The target was the death domain of Pelle, from Drosophila melanogaster.

Target sequence: GSHMSHLDNTMAIRLLPLPVRAQLCAHLDALDVWQQLATAVKLYPDQVEQISSQKQRGRSASNEFLNIWGGQYNHTVQTLFALFKKLKLHNAMRLIKDYVSEDLHKYI

Starting nanobody, numbered sequentially: QVQLQESGGGLVQPGGSLRLSCAASGTSSISPDSGWYRQAPGKERELVASIFGGIIELYAESVEGRFTISRDNVKNTLYLQMNSLKPEDTAMYYCRDFETGSWGQGTQVTVSS

The two are predicted to dock like this:
Amino acid sequence: GSHMSHLDNTMAIRLLPLPVRAQLCAHLDALDVWQQLATAVKLYPDQVEQISSQKQRGRSASNEFLNIWGGQYNHTVQTLFALFKKLKLHNAMRLIKDYVSEDLHKYI
Amino acid sequence: QVQLQESGGGLVQPGGSLRLSCAASGTSSISPDSGWYRQAPGKERELVASIFGGIIELYAESVEGRFTISRDNVKNTLYLQMNSLKPEDTAMYYCRDFETGSWGQGTQVTVSS
Repeated sequence: GSHMSHLDNTMAIRLLPLPVRAQLCAHLDALDVWQQLATAVKLYPDQVEQISSQKQRGRSASNEFLNIWGGQYNHTVQTLFALFKKLKLHNAMRLIKDYVSEDLHKYI
Repeated sequence: QVQLQESGGGLVQPGGSLRLSCAASGTSSISPDSGWYRQAPGKERELVASIFGGIIELYAESVEGRFTISRDNVKNTLYLQMNSLKPEDTAMYYCRDFETGSWGQGTQVTVSS
């Protein structure tokens, strides 16, 4: 068996497995909720324009949000989970539930 | 190791207010990912309020609208403002640092006539 650390609840967003991140971004892009995400975390106007520009080029707005917010602010998957709960994005929560503390599963 | 200490508990009448504080010892500070749990006698410990990234607040349904979690970045102190207290809020309250998994020793809140 694996001898994994209990530090999974502090996982950086950039460390999400690529298949999980791809599913999450596809889901969020289909809902077109990137502006709600950006507003909730109070991104600066130039960061909002960065995401908007990538979307205009046909790229995933949700993926760019995660690059900016997850990389620049060094936020964790638990922070992302809490953001999804606040915005009532329950299916997004389910996609990442295995990467947060079980104490938080009651919020799904 | 980070050691957390809660304070601010006590006896209060229904409808009253209390503010709980949680501070880390030494040169440590409590993580921006942190929260408050409570445990009443004979019940499971439950998460009642949490803050993530220093900005995203979540609450248990039973306390939403009455409790407010906050963090003072200068003092590195986590707070729980508890308003409109009910006898059902009677419990030992614990803070937790979600990054380290550390717990405080608890502070008793008793809401009684």

The structures and effects that follow come from a structural model, so they are plausible predictions that no measurement has verified.

## Step 1: position 52

We began by changing the binder's phenylalanine 52 to serine. In the starting design, our reference, this CDR2 ring lay against the target's helical residues Gln78, Thr79, Ala82 and Leu104. Predicted affinity was far lower. No reliable pose emerged, probably because serine was too small to cover that patch.

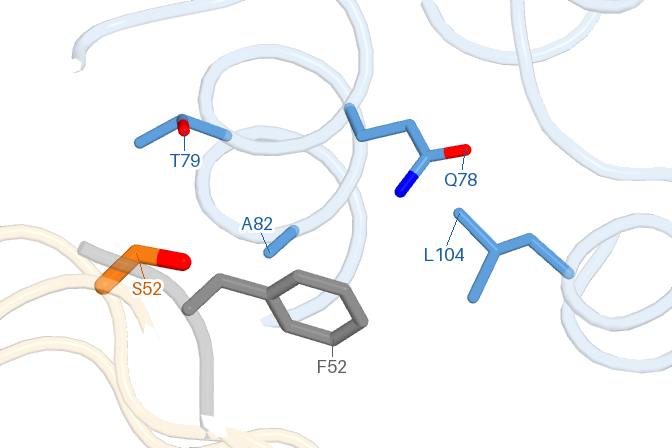
Phe52 (gray) and its serine replacement (orange), with target Gln78, Thr79, Ala82 and Leu104 (blue). Only one of the repeated predictions is pictured each time, with dashes for its possible hydrogen bonds; the text follows the consensus of the predictions, so the two can differ.

## Step 2: position 58

Next came leucine 58 to histidine, at a CDR2 position touching the target's Ala82, Lys85 and Tyr107. This gave much lower predicted affinity. The model could not place the binder confidently, suggesting that a polar ring suited this surface less than a hydrophobic chain.

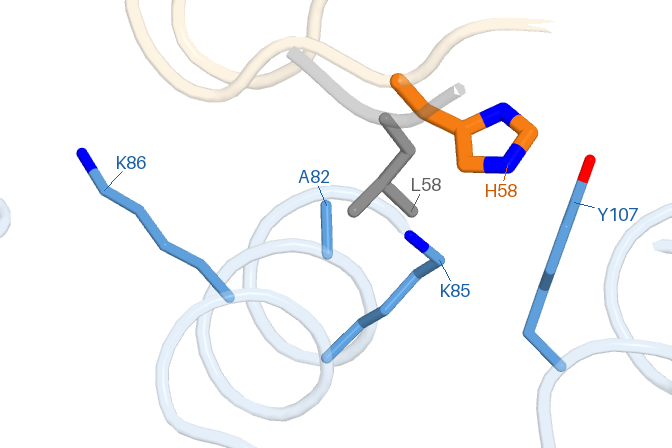
Leucine 58 to histidine, with target Ala82, Lys85, Lys86 and Tyr107.

## Step 3: position 52

We then changed phenylalanine 52 to histidine, again beside the target's Gln78, Thr79, Ala82 and Leu104. Predicted affinity was far higher, and this became the reference. Histidine kept the same partners, so contacts alone did not explain the gain; perhaps a polar ring better matched the glutamine and threonine. Elsewhere, binder Ile56 reached target Lys86, while CDR3 exchanged contacts with target Asn9 and Thr10 for Ser101.

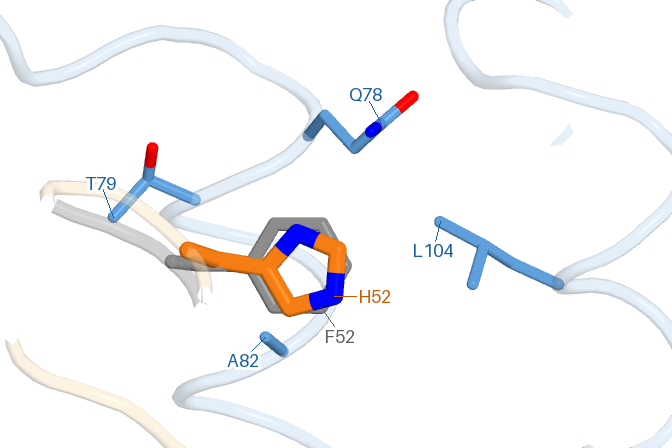
Phenylalanine 52 to histidine, with target Gln78, Thr79, Ala82 and Leu104.

## Step 4: position 33

In CDR1, the substitution was aspartate 33 to glutamate. Aspartate touched the target's Thr10 and hydrogen-bonded to Thr76 and Thr79. The result was much higher predicted affinity, and a new reference. Glutamate traded the Thr76 bond for packing and a hydrogen bond with Gln78, which its extra methylene probably brought within reach. Binder Gly53 lost a backbone bond to target Thr79.

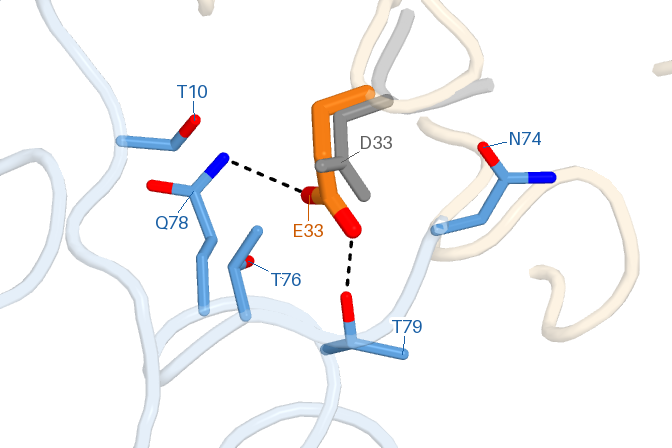
Aspartate 33 to glutamate, with target Thr10, Asn74, Thr76, Gln78 and Thr79.

## Step 5: position 50

Back in CDR2, we changed serine 50 to methionine. Serine only grazed the target's Leu104 and Tyr107. Predicted affinity was far lower, with no dependable pose. There may have been too little room for the longer chain.

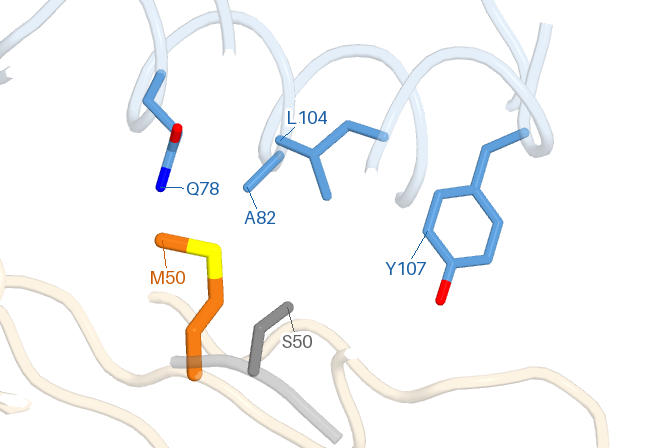
Serine 50 to methionine, with target Gln78, Ala82, Leu104 and Tyr107.

## Step 6: position 55

Also in CDR2 came isoleucine 55 to tyrosine. Isoleucine had touched the target's Val41 initially, but now had no consistent partner. Predicted affinity was higher, so tyrosine joined His52 and Glu33 in the reference. It hydrogen-bonded to target Trp69 and His75, probably benefiting from a long reach and a hydroxyl that isoleucine lacked.

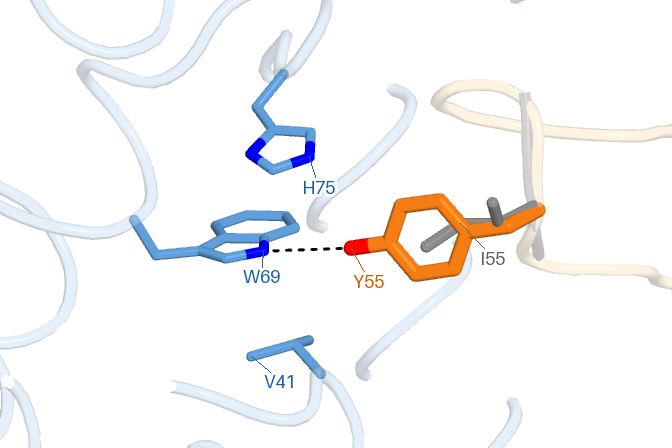
Isoleucine 55 to tyrosine, with target Val41, Trp69 and His75.

## Step 7: position 33

Then came glutamate 33 to tyrosine. Glutamate packed against the target's Thr10 and Gln78 and hydrogen-bonded to Gln78 and Thr79. The substitution left predicted affinity far lower. Tyrosine bonded to target Thr76, Thr79 and the Asn74 backbone, but binder His52 lost its Thr79 packing while taking over the bond to Gln78. The bulky ring may have disturbed its neighbours.

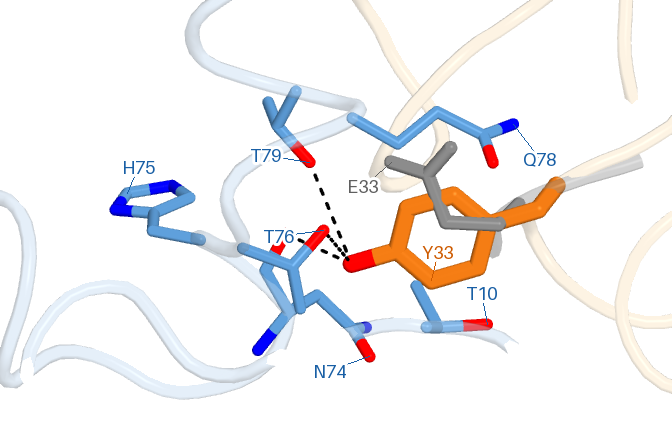
Glutamate 33 to tyrosine, with target Thr10, Asn74, His75, Thr76, Gln78 and Thr79.

## Step 8: position 99

In CDR3, we changed glutamate 99 to tyrosine. Glutamate skimmed the target's loop from Leu7 to Thr10. Predicted affinity was about the same, and the reference stood. Tyrosine settled against target Thr10 while binder Glu33 lost that contact, possibly an even trade.

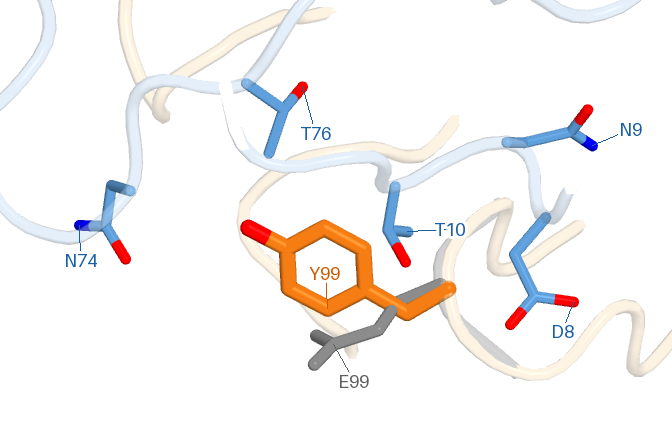
Glutamate 99 to tyrosine, with target Asp8, Asn9, Thr10, Asn74 and Thr76.

## Step 9: position 56

Next was isoleucine 56 to valine, in CDR2, where isoleucine rested on the target's Ala82, Leu83 and Lys86. Lower predicted affinity followed. Valine, one carbon shorter, no longer reached Leu83, and that lost hydrophobic contact was the likely cost.

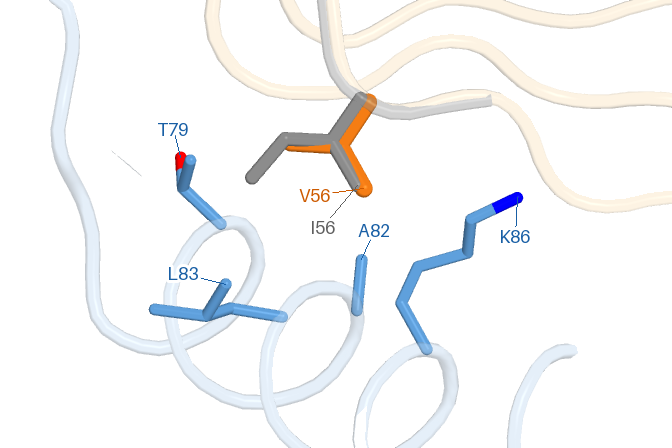
Isoleucine 56 to valine, with target Thr79, Ala82, Leu83 and Lys86.

## Step 10: position 33

We changed glutamate 33 to phenylalanine, replacing the carboxylate bonded to the target's Gln78 and Thr79. Predicted affinity came out far lower. The ring touched target Thr10, Asn74 and Thr76 without hydrogen bonding, and binder His52 again lost Thr79. Both bulk and missing bonds probably contributed.

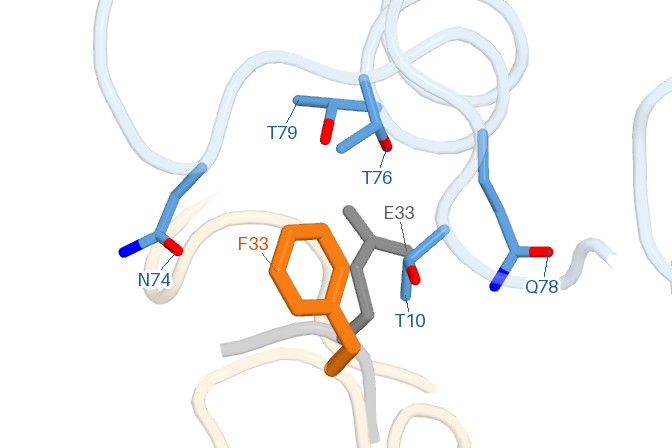
Glutamate 33 to phenylalanine, with target Thr10, Asn74, Thr76, Gln78 and Thr79.

## Step 11: position 53

In CDR2 came glycine 53 to glutamate. Glycine lightly brushed the target's Asn74, His75 and Thr79. The model predicted much lower affinity. Glutamate hydrogen-bonded to His75 and Thr79, but binder Glu33 lost its packing on target Thr10 and Gln78. Making room for a side chain may have shifted the binder.

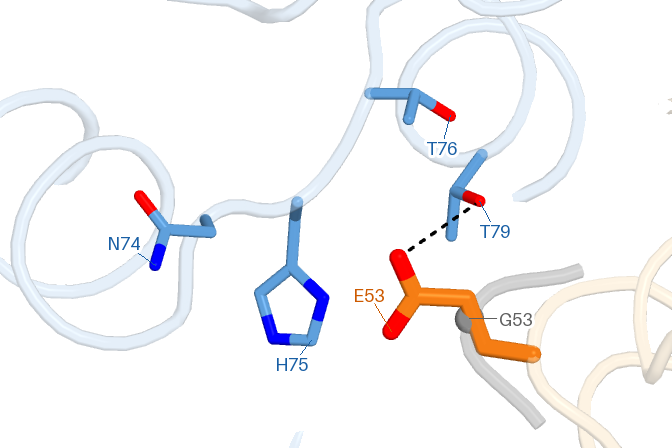
Glycine 53 to glutamate, with target Asn74, His75, Thr76 and Thr79.

## Step 12: position 59

We changed tyrosine 59 to phenylalanine, at a CDR2 position that scarcely met the target's Tyr107. Predicted affinity was essentially unchanged, and we kept the reference. The contact stayed faint, so the hydroxyl apparently contributed little.

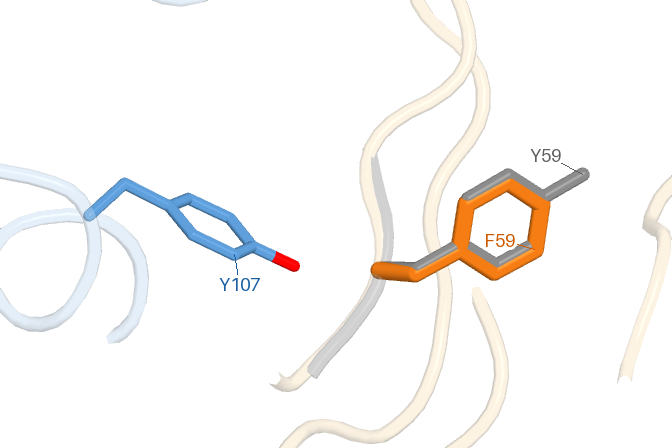
Tyrosine 59 to phenylalanine, with target Tyr107.

## Step 13: position 53

The next substitution was glycine 53 to histidine, beside the target's Asn74, His75 and Thr79. Here predicted affinity was far lower. Histidine bonded to His75 and the Asn74 backbone, yet binder Glu33 and His52 both lost packing contacts. As with glutamate, the site seemed to need glycine's small size or flexible backbone.

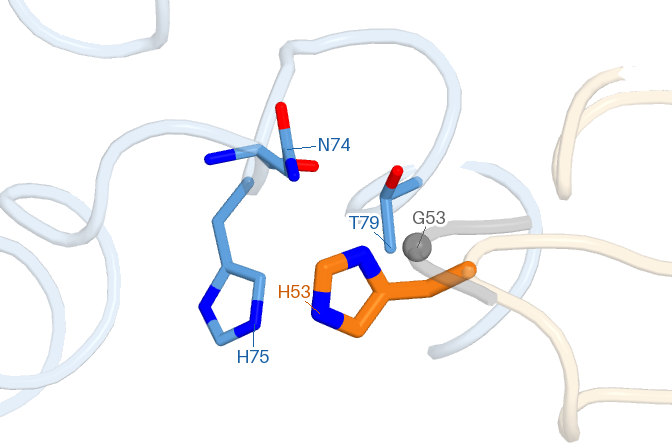
Glycine 53 to histidine, with target Asn74, His75 and Thr79.

## Step 14: position 52

We reverted histidine 52 to phenylalanine, over the target's Gln78, Thr79, Ala82 and Leu104. The reversion had lower predicted affinity. The ring kept those partners, but binder Glu33 left target Gln78 and bonded to Thr76. In this reference, histidine may have helped to position the glutamate.

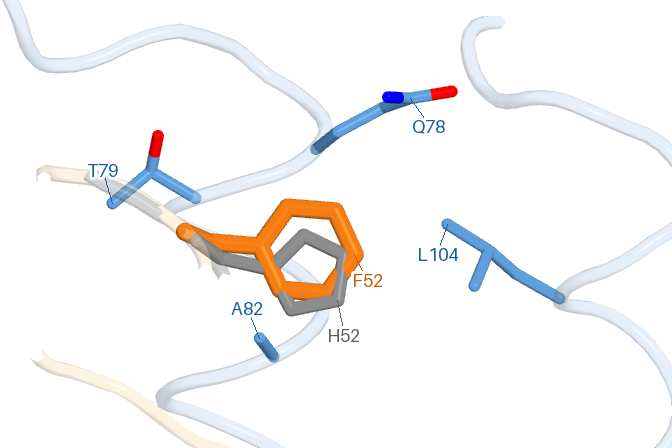
Histidine 52 to phenylalanine, with target Gln78, Thr79, Ala82 and Leu104.

## Step 15: position 100

In CDR3 came threonine 100 to serine, where threonine had no lasting target contact. Predicted affinity hardly moved, and the reference remained. Serine just grazed target Leu7 and Asn9, suggesting a peripheral position.

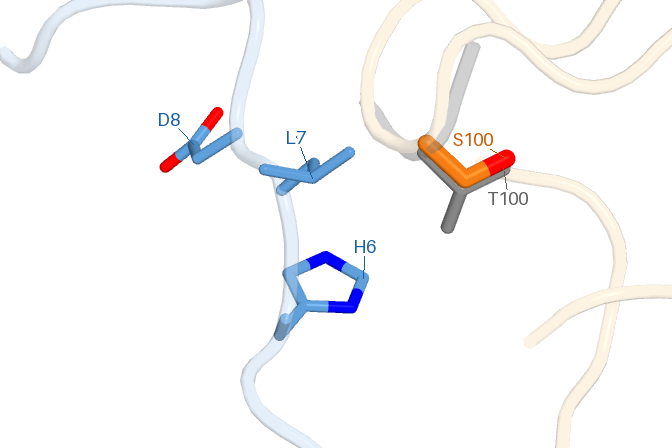
Threonine 100 to serine, with target His6, Leu7 and Asp8.

## Step 16: position 33

We changed glutamate 33 to histidine, again replacing the partner of the target's Thr10, Gln78 and Thr79. Predicted affinity was lower. Histidine touched target Thr10 and Asn74 and made no hydrogen bonds. Its smaller ring left binder His52's packing intact, perhaps explaining a milder loss than with tyrosine or phenylalanine.

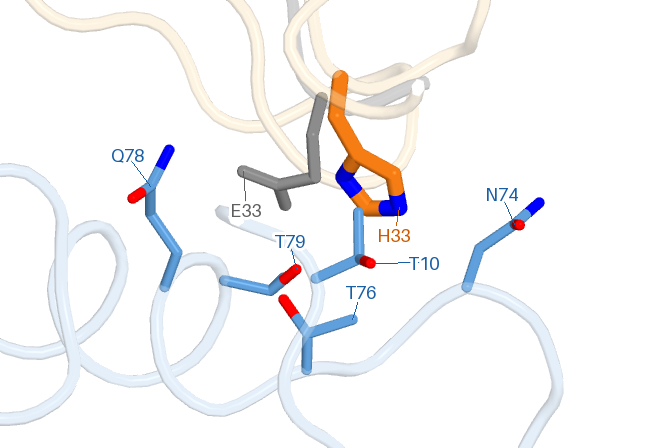
Glutamate 33 to histidine, with target Thr10, Asn74, Thr76, Gln78 and Thr79.

## Step 17: position 52

Then came histidine 52 to threonine, replacing the ring against the target's Gln78, Thr79, Ala82 and Leu104. Far lower predicted affinity resulted. As with serine, the pose was uncertain, suggesting that polarity could not replace a ring's broad surface.

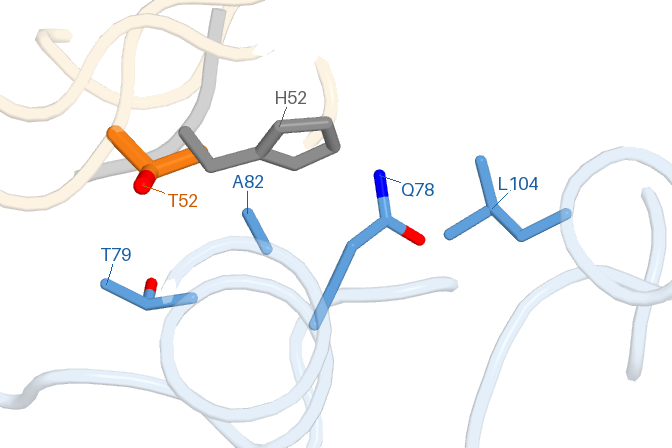
Histidine 52 to threonine, with target Gln78, Thr79, Ala82 and Leu104.

## Step 18: position 98

In CDR3, we changed phenylalanine 98 to tyrosine. Phenylalanine lay against the target's Ser101. Predicted affinity stayed about level, so the reference was retained. Tyrosine also reached target Gln78 and Leu104, and binder Ser50 and Leu58 gained bonds to target Tyr107. Binder Leu47's lost backbone bond to target Lys106 may have offset these gains.

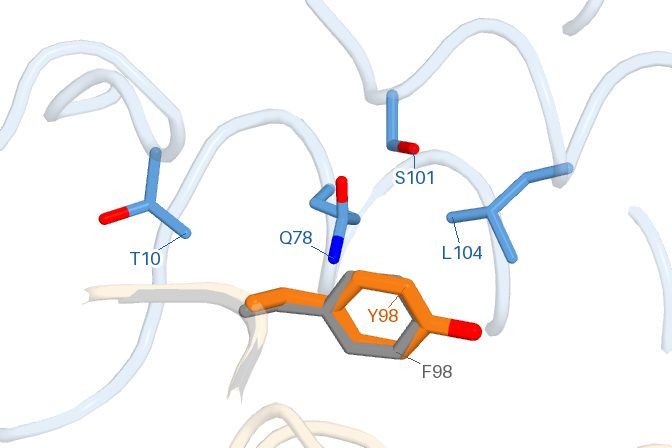
Phenylalanine 98 to tyrosine, with target Thr10, Gln78, Ser101 and Leu104.

## What the predictions favored

The best design came from step 6 and carried aspartate 33 to glutamate, phenylalanine 52 to histidine and isoleucine 55 to tyrosine. Its interface was confidently modelled, and its predicted affinity was far higher than at the start.

Final sequence: QVQLQESGGGLVQPGGSLRLSCAASGTSSISPESGWYRQAPGKERELVASIHGGYIELYAESVEGRFTISRDNVKNTLYLQMNSLKPEDTAMYYCRDFETGSWGQGTQVTVSS

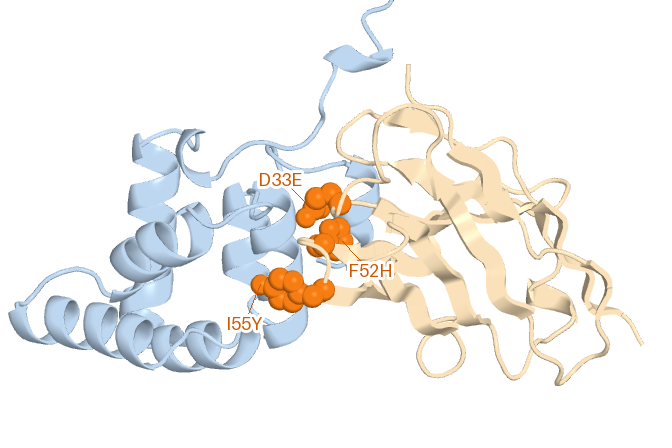
The final complex, with the target pale blue, the binder pale orange and the substituted side chains as orange spheres.

The predictions favored a ring at binder position 52, preferably histidine, over the target's Gln78, Thr79, Ala82 and Leu104. They favored glutamate at 33, bonding to target Gln78 and Thr79, and tyrosine at 55, reaching target Trp69 and His75. Hydrophobic Ile56 and Leu58 suited the target surface around Ala82. The binder's Tyr37 and Arg96 engaged target Asp103, and its Leu47 met target Lys106 and Tyr107, though these positions were never varied.

The substitutions tried at binder positions 59, 98, 99 and 100 made little difference. The predictions argued against rings at 33, small residues at 52, added bulk at 50 or 53, a shorter chain at 56 and histidine at 58, and against gaining hydrogen bonds at the expense of the packing around Glu33 and His52.